Biochemist: The target is ribonuclease VapC from Actinomycetes: MIVVDAGLLVWLLCDKGRIGRAARDRVRGERLLAPHLVDVEVTSALLGRHRGGKLTDTERDEAFAALAMLPVRRFKHLPLVPRARELSANLSPYDAMYVALAEGFGVPLLTSDGRIKDGAASVGAKCEVEVLNERTVPNDGS

The starting minibinder is: QGPLHTQATNLFMRLFDVADKIAAGNKPEDQEEFNEVLEQFKVKVKAFAKENPRMALLMMYIFLAYIEDNKGFKKQYKKFLKHYKKVKKEVQ

Structural biologist: Every structure and binding outcome here comes from computation, not from measurement.

Biochemist: With the start as the reference, how does the binder change p.Leu58Ile fare?

Structural biologist: Predicted binding is reduced. Leu58, in binder helix 3, rests against target Glu103 and Gly104, whereas the mutant cannot be placed reliably. Isoleucine is similarly hydrophobic but branches closer to the backbone, which may fit this spot less well.

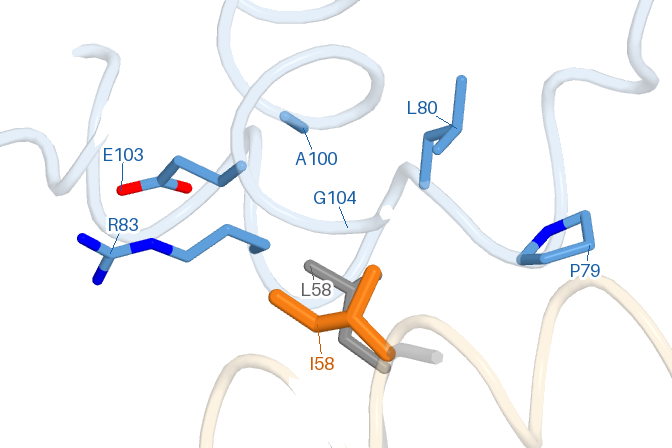
The p.Leu58Ile change, with the old side chain gray, the new one orange, and target residues including Arg83, Glu103 and Gly104 blue. Dashes in these pictures mark polar contacts in a single prediction; the description keeps to bonds found in a majority of the models.

Biochemist: What about p.Asp17Pro/p.Arg54Gln/p.Tyr61Phe?

Structural biologist: The calculation disfavors it. In the reference, Asp17 forms a salt bridge with target Arg31, Arg54 forms one with target Glu86, and Tyr61 lies against target Pro79 and Pro82. The mutant has no dependable pose. Proline could distort helix 1, but the three effects cannot be separated.

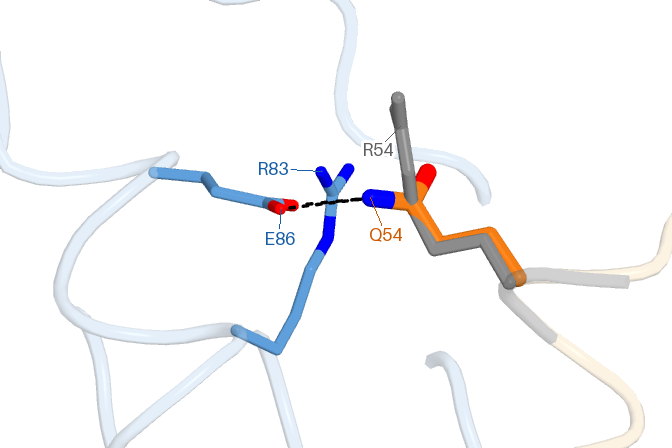
The p.Arg54Gln change with target Arg83 and Glu86.

Biochemist: And p.Asp20Pro?

Structural biologist: Predicted binding is greatly reduced. Asp20, in helix 1, pairs with target Arg31 and Arg73, and no convincing complex emerges with proline. Proline lacks both the negative charge and the backbone NH that a helix uses for hydrogen bonding, so either loss could matter.

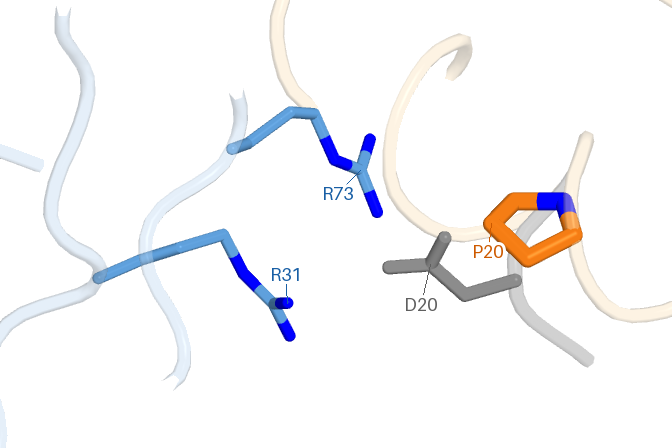
The p.Asp20Pro change with target Arg31 and Arg73.

Biochemist: What does p.Ala65Trp do?

Structural biologist: It is strongly disfavored. Ala65, in helix 3, makes a backbone hydrogen bond with target Lys76 and sits against target Pro79. The mutant's placement is uncertain, but such a close approach probably leaves no room for an indole ring.

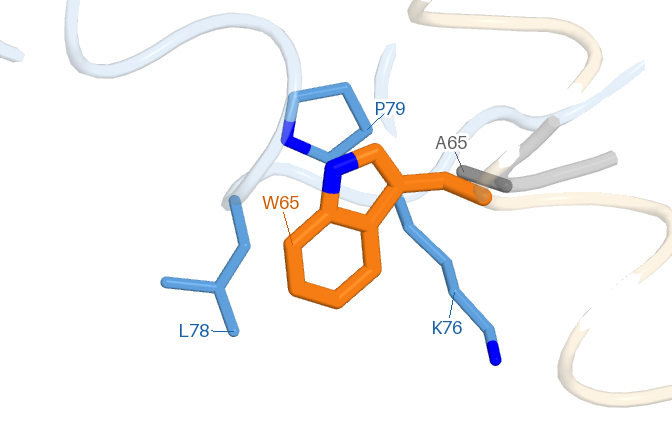
The p.Ala65Trp change with target Lys76, Leu78 and Pro79.

Biochemist: How about p.Phe12Tyr?

Structural biologist: Predicted binding is sharply reduced. Phe12, in helix 1, contacts target Phe105, while the tyrosine version finds no trustworthy pose. The added hydroxyl may crowd the site or be buried without a partner.

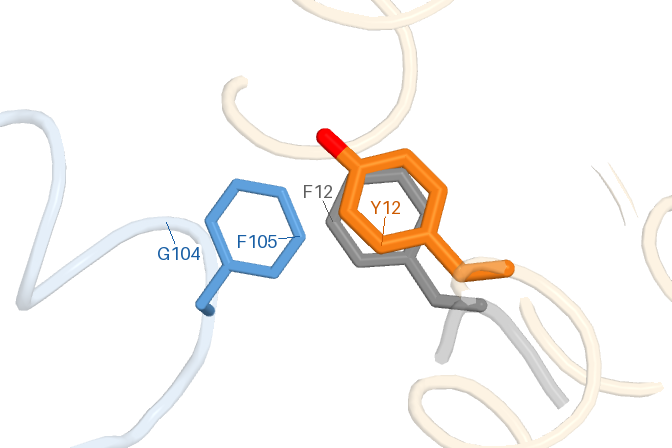
The p.Phe12Tyr change with target Gly104 and Phe105.

Biochemist: What happens with p.Glu68Asp?

Structural biologist: Predicted binding is essentially unchanged, so Glu68 stays. Its salt bridge from helix 3 to target Lys76 disappears with the shorter aspartate, as does the contact between binder Leu58 and target Glu103. That bridge seems dispensable, perhaps because binder Asp69 also pairs with the lysine.

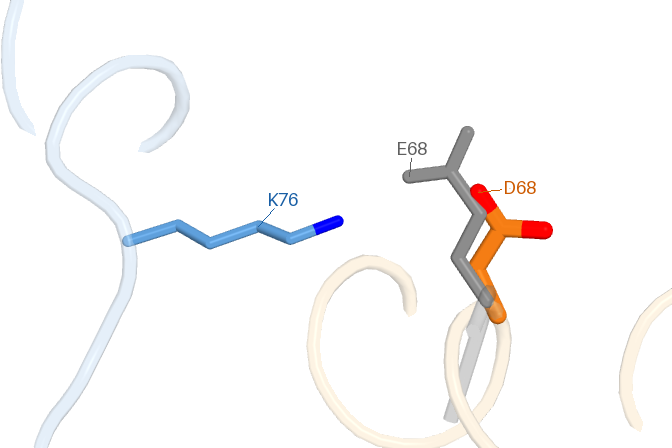
The p.Glu68Asp change with target Lys76.

Biochemist: And p.Ala65Leu?

Structural biologist: The calculation strongly disfavors it. Alanine's close fit against target Lys76 and Pro79 gives way to an unresolved arrangement. Together with the tryptophan result, this suggests that the position has little space for a larger side chain.

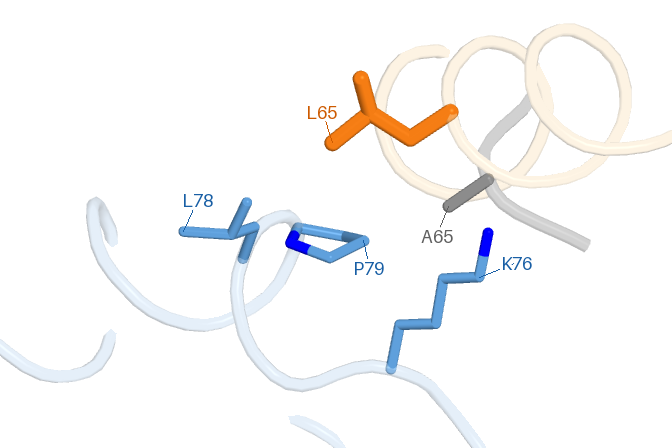
The p.Ala65Leu change with target Lys76, Leu78 and Pro79.

Biochemist: How does p.Asp69Tyr compare?

Structural biologist: Predicted binding is reduced. Asp69, in a binder loop, forms a salt bridge with target Lys76 that neutral tyrosine cannot reproduce. The mutant has no reliable placement, but this charge pair appears to matter more than the one from Glu68.

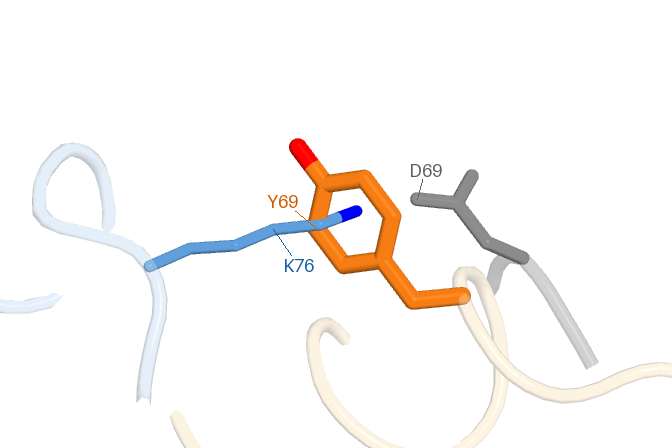
The p.Asp69Tyr mutant laid onto the earlier design's pose, with target Lys76.

Biochemist: What about p.Gln1Ser?

Structural biologist: Predicted binding is greatly improved, and this mutant becomes the reference. The N-terminal Gln1 hydrogen-bonds to the backbone of target Gly106, which serine only grazes here. However, binder His5 gains hydrogen bonds to the target backbone at Gly104 and Gly106 and settles against Phe105 between them. The smaller residue may let helix 1 seat better, outweighing lost packing from binder Arg54 to target Arg83 and from binder Leu58 to target Glu103.

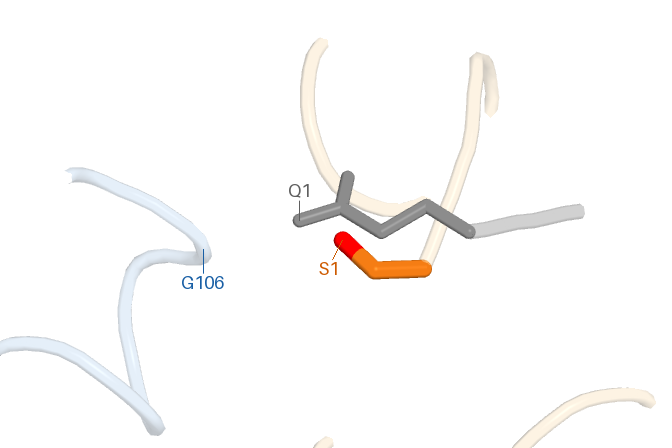
The p.Gln1Ser change with target Gly106.

Biochemist: What comes of p.Asn52Asp/p.Arg54Gln/p.Tyr61Glu?

Structural biologist: The calculation favors it, and all three changes enter the reference. Loop residue Asn52 has no steady partner, whereas Asp52 forms a salt bridge with target Lys126, which binder Met55 now also contacts. Gln54 replaces the salt bridge to target Glu86 with a hydrogen bond and removes a positive charge beside target Arg83. Glu61 merely brushes target Pro79, giving up the tyrosine's packing. Better charge matching is a plausible explanation, though no single change can take the credit.

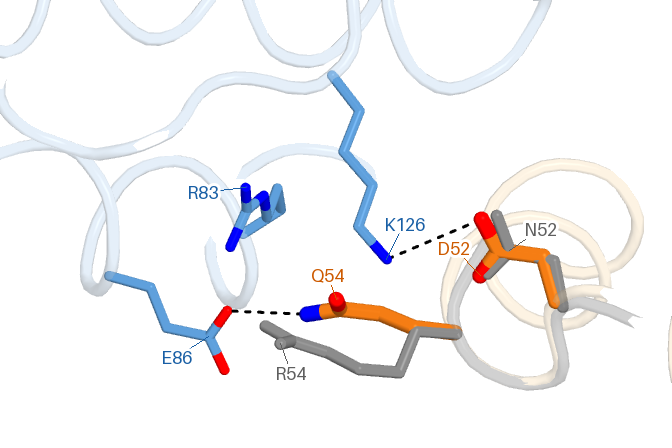
The p.Asn52Asp/p.Arg54Gln changes with target Arg83, Glu86 and Lys126.

Biochemist: And p.Gln54Glu on that background?

Structural biologist: The calculation has no real preference, so Gln54 remains. Glutamate gains a salt bridge with target Lys126 but puts a like charge near target Glu86, glutamine's hydrogen-bond partner. The effects may cancel.

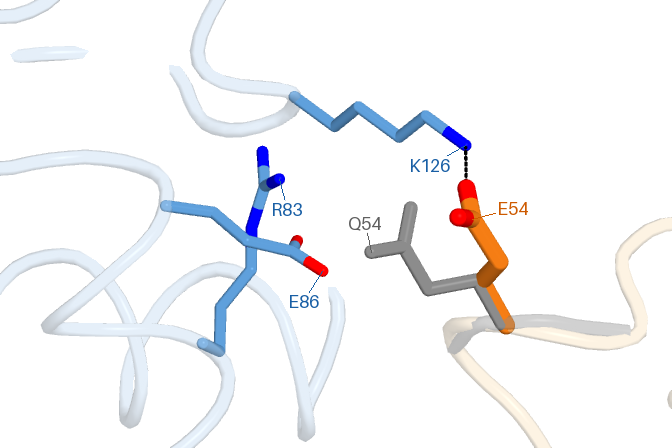
The p.Gln54Glu change with target Arg83, Glu86 and Lys126.

Biochemist: What does p.Ser1Thr do?

Structural biologist: It leaves predicted binding about the same, and Ser1 is kept. In this comparison both residues touch target Gly106 and hydrogen-bond to its backbone, so the extra methyl group seems to add little.

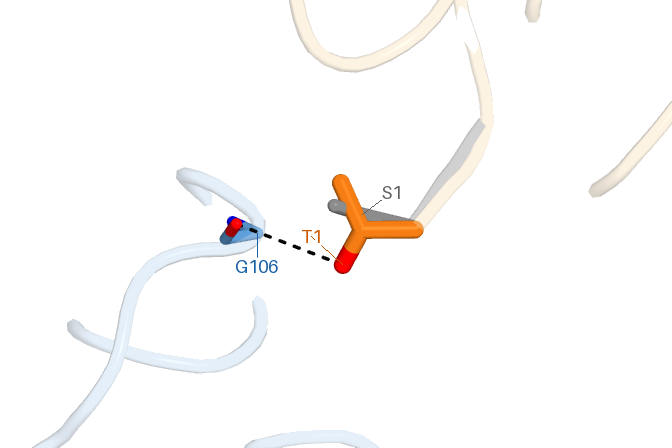
The p.Ser1Thr change with target Gly106.

Biochemist: How about p.Met13Tyr?

Structural biologist: It is disfavored. Met13, in helix 1, lies against target Met1, Arg31, Leu33 and Phe105. Tyrosine keeps the first and last of these, adds target Val107, and hydrogen-bonds to the target backbone at Phe105 and Gly106. Binder Phe16 and Tyr66 gain packing too. Yet binder Ser1 loses its hold on target Gly106, and His5 its hydrogen bond to target Gly104. The rigid ring may make its contacts at the expense of more valuable ones near the binder's N-terminus.

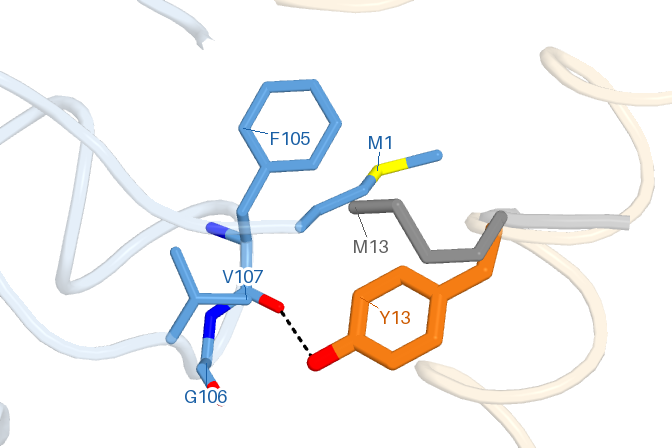
The p.Met13Tyr change, with the old binder laid onto the new pose, and target Met1, Phe105, Gly106 and Val107.

Biochemist: And p.Phe12Ala?

Structural biologist: Predicted binding is improved, making this the reference. Alanine scarcely reaches target Phe105, but binder Phe16 and Met59 now contact that ring. Binder Tyr66 gains a hydrogen bond to target Arg73, while Met13 loses contact with target Arg31. Since tyrosine is strongly disfavored here, bulk at position 12 may hinder its neighbours' packing.

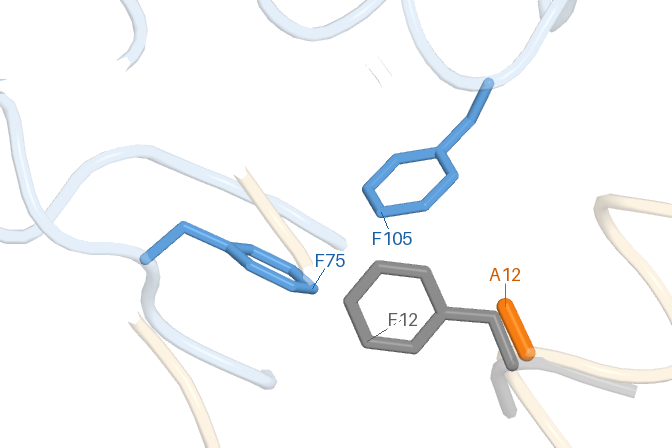
The p.Phe12Ala change with target Phe75 and Phe105.

Biochemist: With Ala12 in place, how does p.Gln54Glu fare?

Structural biologist: Predicted binding is again effectively unchanged, and Gln54 stays. Glutamate now pairs with both target Arg83 and Lys126, but the hydrogen bond to target Glu86 again gives way to neighbouring negative charges, which may offset the gain.

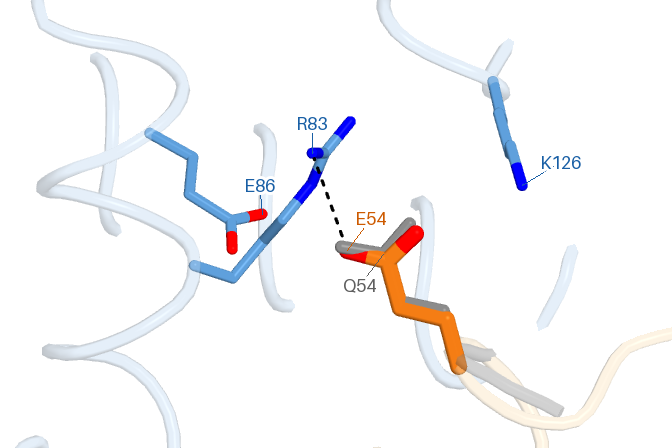
The p.Gln54Glu change with target Arg83, Glu86 and Lys126.

Biochemist: What about p.Thr9Trp/p.Asp17Glu/p.Glu61Phe?

Structural biologist: That mutant is strongly disfavored. In the reference, Thr9 of helix 1 touches target Met1 and Phe105 and hydrogen-bonds to the latter's backbone. Asp17 pairs with target Arg31 and Arg73, and Glu61 just reaches target Pro79. No credible pose emerges for the mutant. Tryptophan may be too large for threonine's site, but the other changes could contribute.

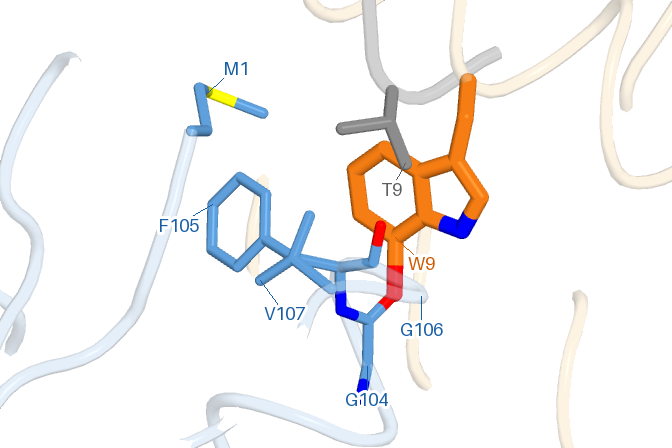
The p.Thr9Trp change with target Met1 and Gly104 through Val107.

Biochemist: And p.Thr9Val/p.Asp20Glu/p.Gln54Glu?

Structural biologist: Predicted binding is reduced. Val9 retains the packing against target Met1 and Phe105 but has no hydroxyl for the hydrogen bond. Glu20 keeps the salt bridge to target Arg73, and Glu54 trades target Glu86 for Lys126. Because p.Gln54Glu alone makes little difference, the missing hydroxyl or the longer acid at position 20 is the likelier cause.

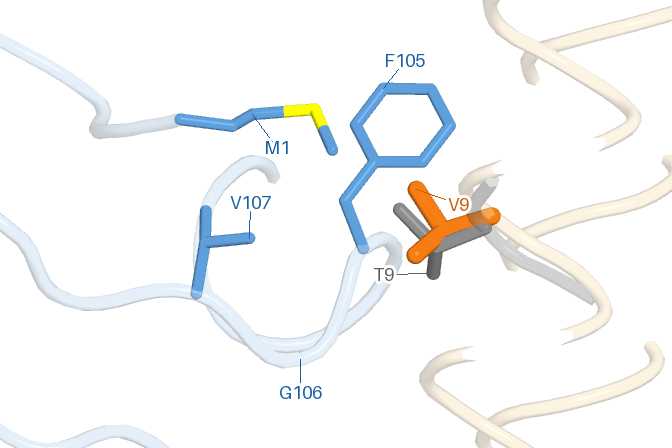
The p.Thr9Val change with target Met1, Phe105, Gly106 and Val107.

Biochemist: Which design ranks highest overall?

Structural biologist: The one carrying p.Gln1Ser/p.Phe12Ala/p.Asn52Asp/p.Arg54Gln/p.Tyr61Glu, whose predicted binding is greatly improved over the start and whose interface is confidently modelled: SGPLHTQATNLAMRLFDVADKIAAGNKPEDQEEFNEVLEQFKVKVKAFAKEDPQMALLMMEIFLAYIEDNKGFKKQYKKFLKHYKKVKKEVQ

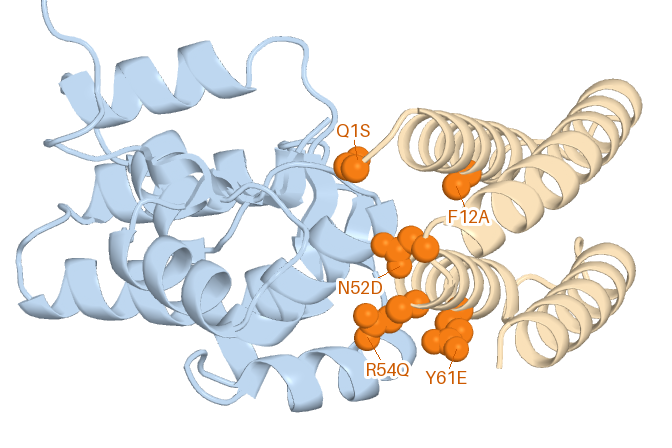
The whole final complex, with the target pale blue, the binder pale orange, and side chains that differ from the start as orange spheres.

Biochemist: So what does this target want from a binder?

Structural biologist: The predictions favor a hydrophobic centre, with binder Met13, Phe16, Met59 and Ile62 gathered around target Phe105, and Leu58 beside target Gly104. They also favor hydrogen bonds to the target backbone from Glu103 to Gly106, supplied by His5, Thr9 and a serine or threonine at binder position 1.

Around that centre, they favor binder acids facing target bases: Asp17 at Arg31 and Arg73, Asp20 at Arg73, Asp69 at Lys76, and Asp52 at Lys126. Binder position 54 faces mixed charges and accepts glutamine or glutamate about equally.

On the binder, the calculations argue against bulk at positions 12 and 65, where alanine does best, and against proline in helix 1, isoleucine at 58, and tyrosine at 13 or 69.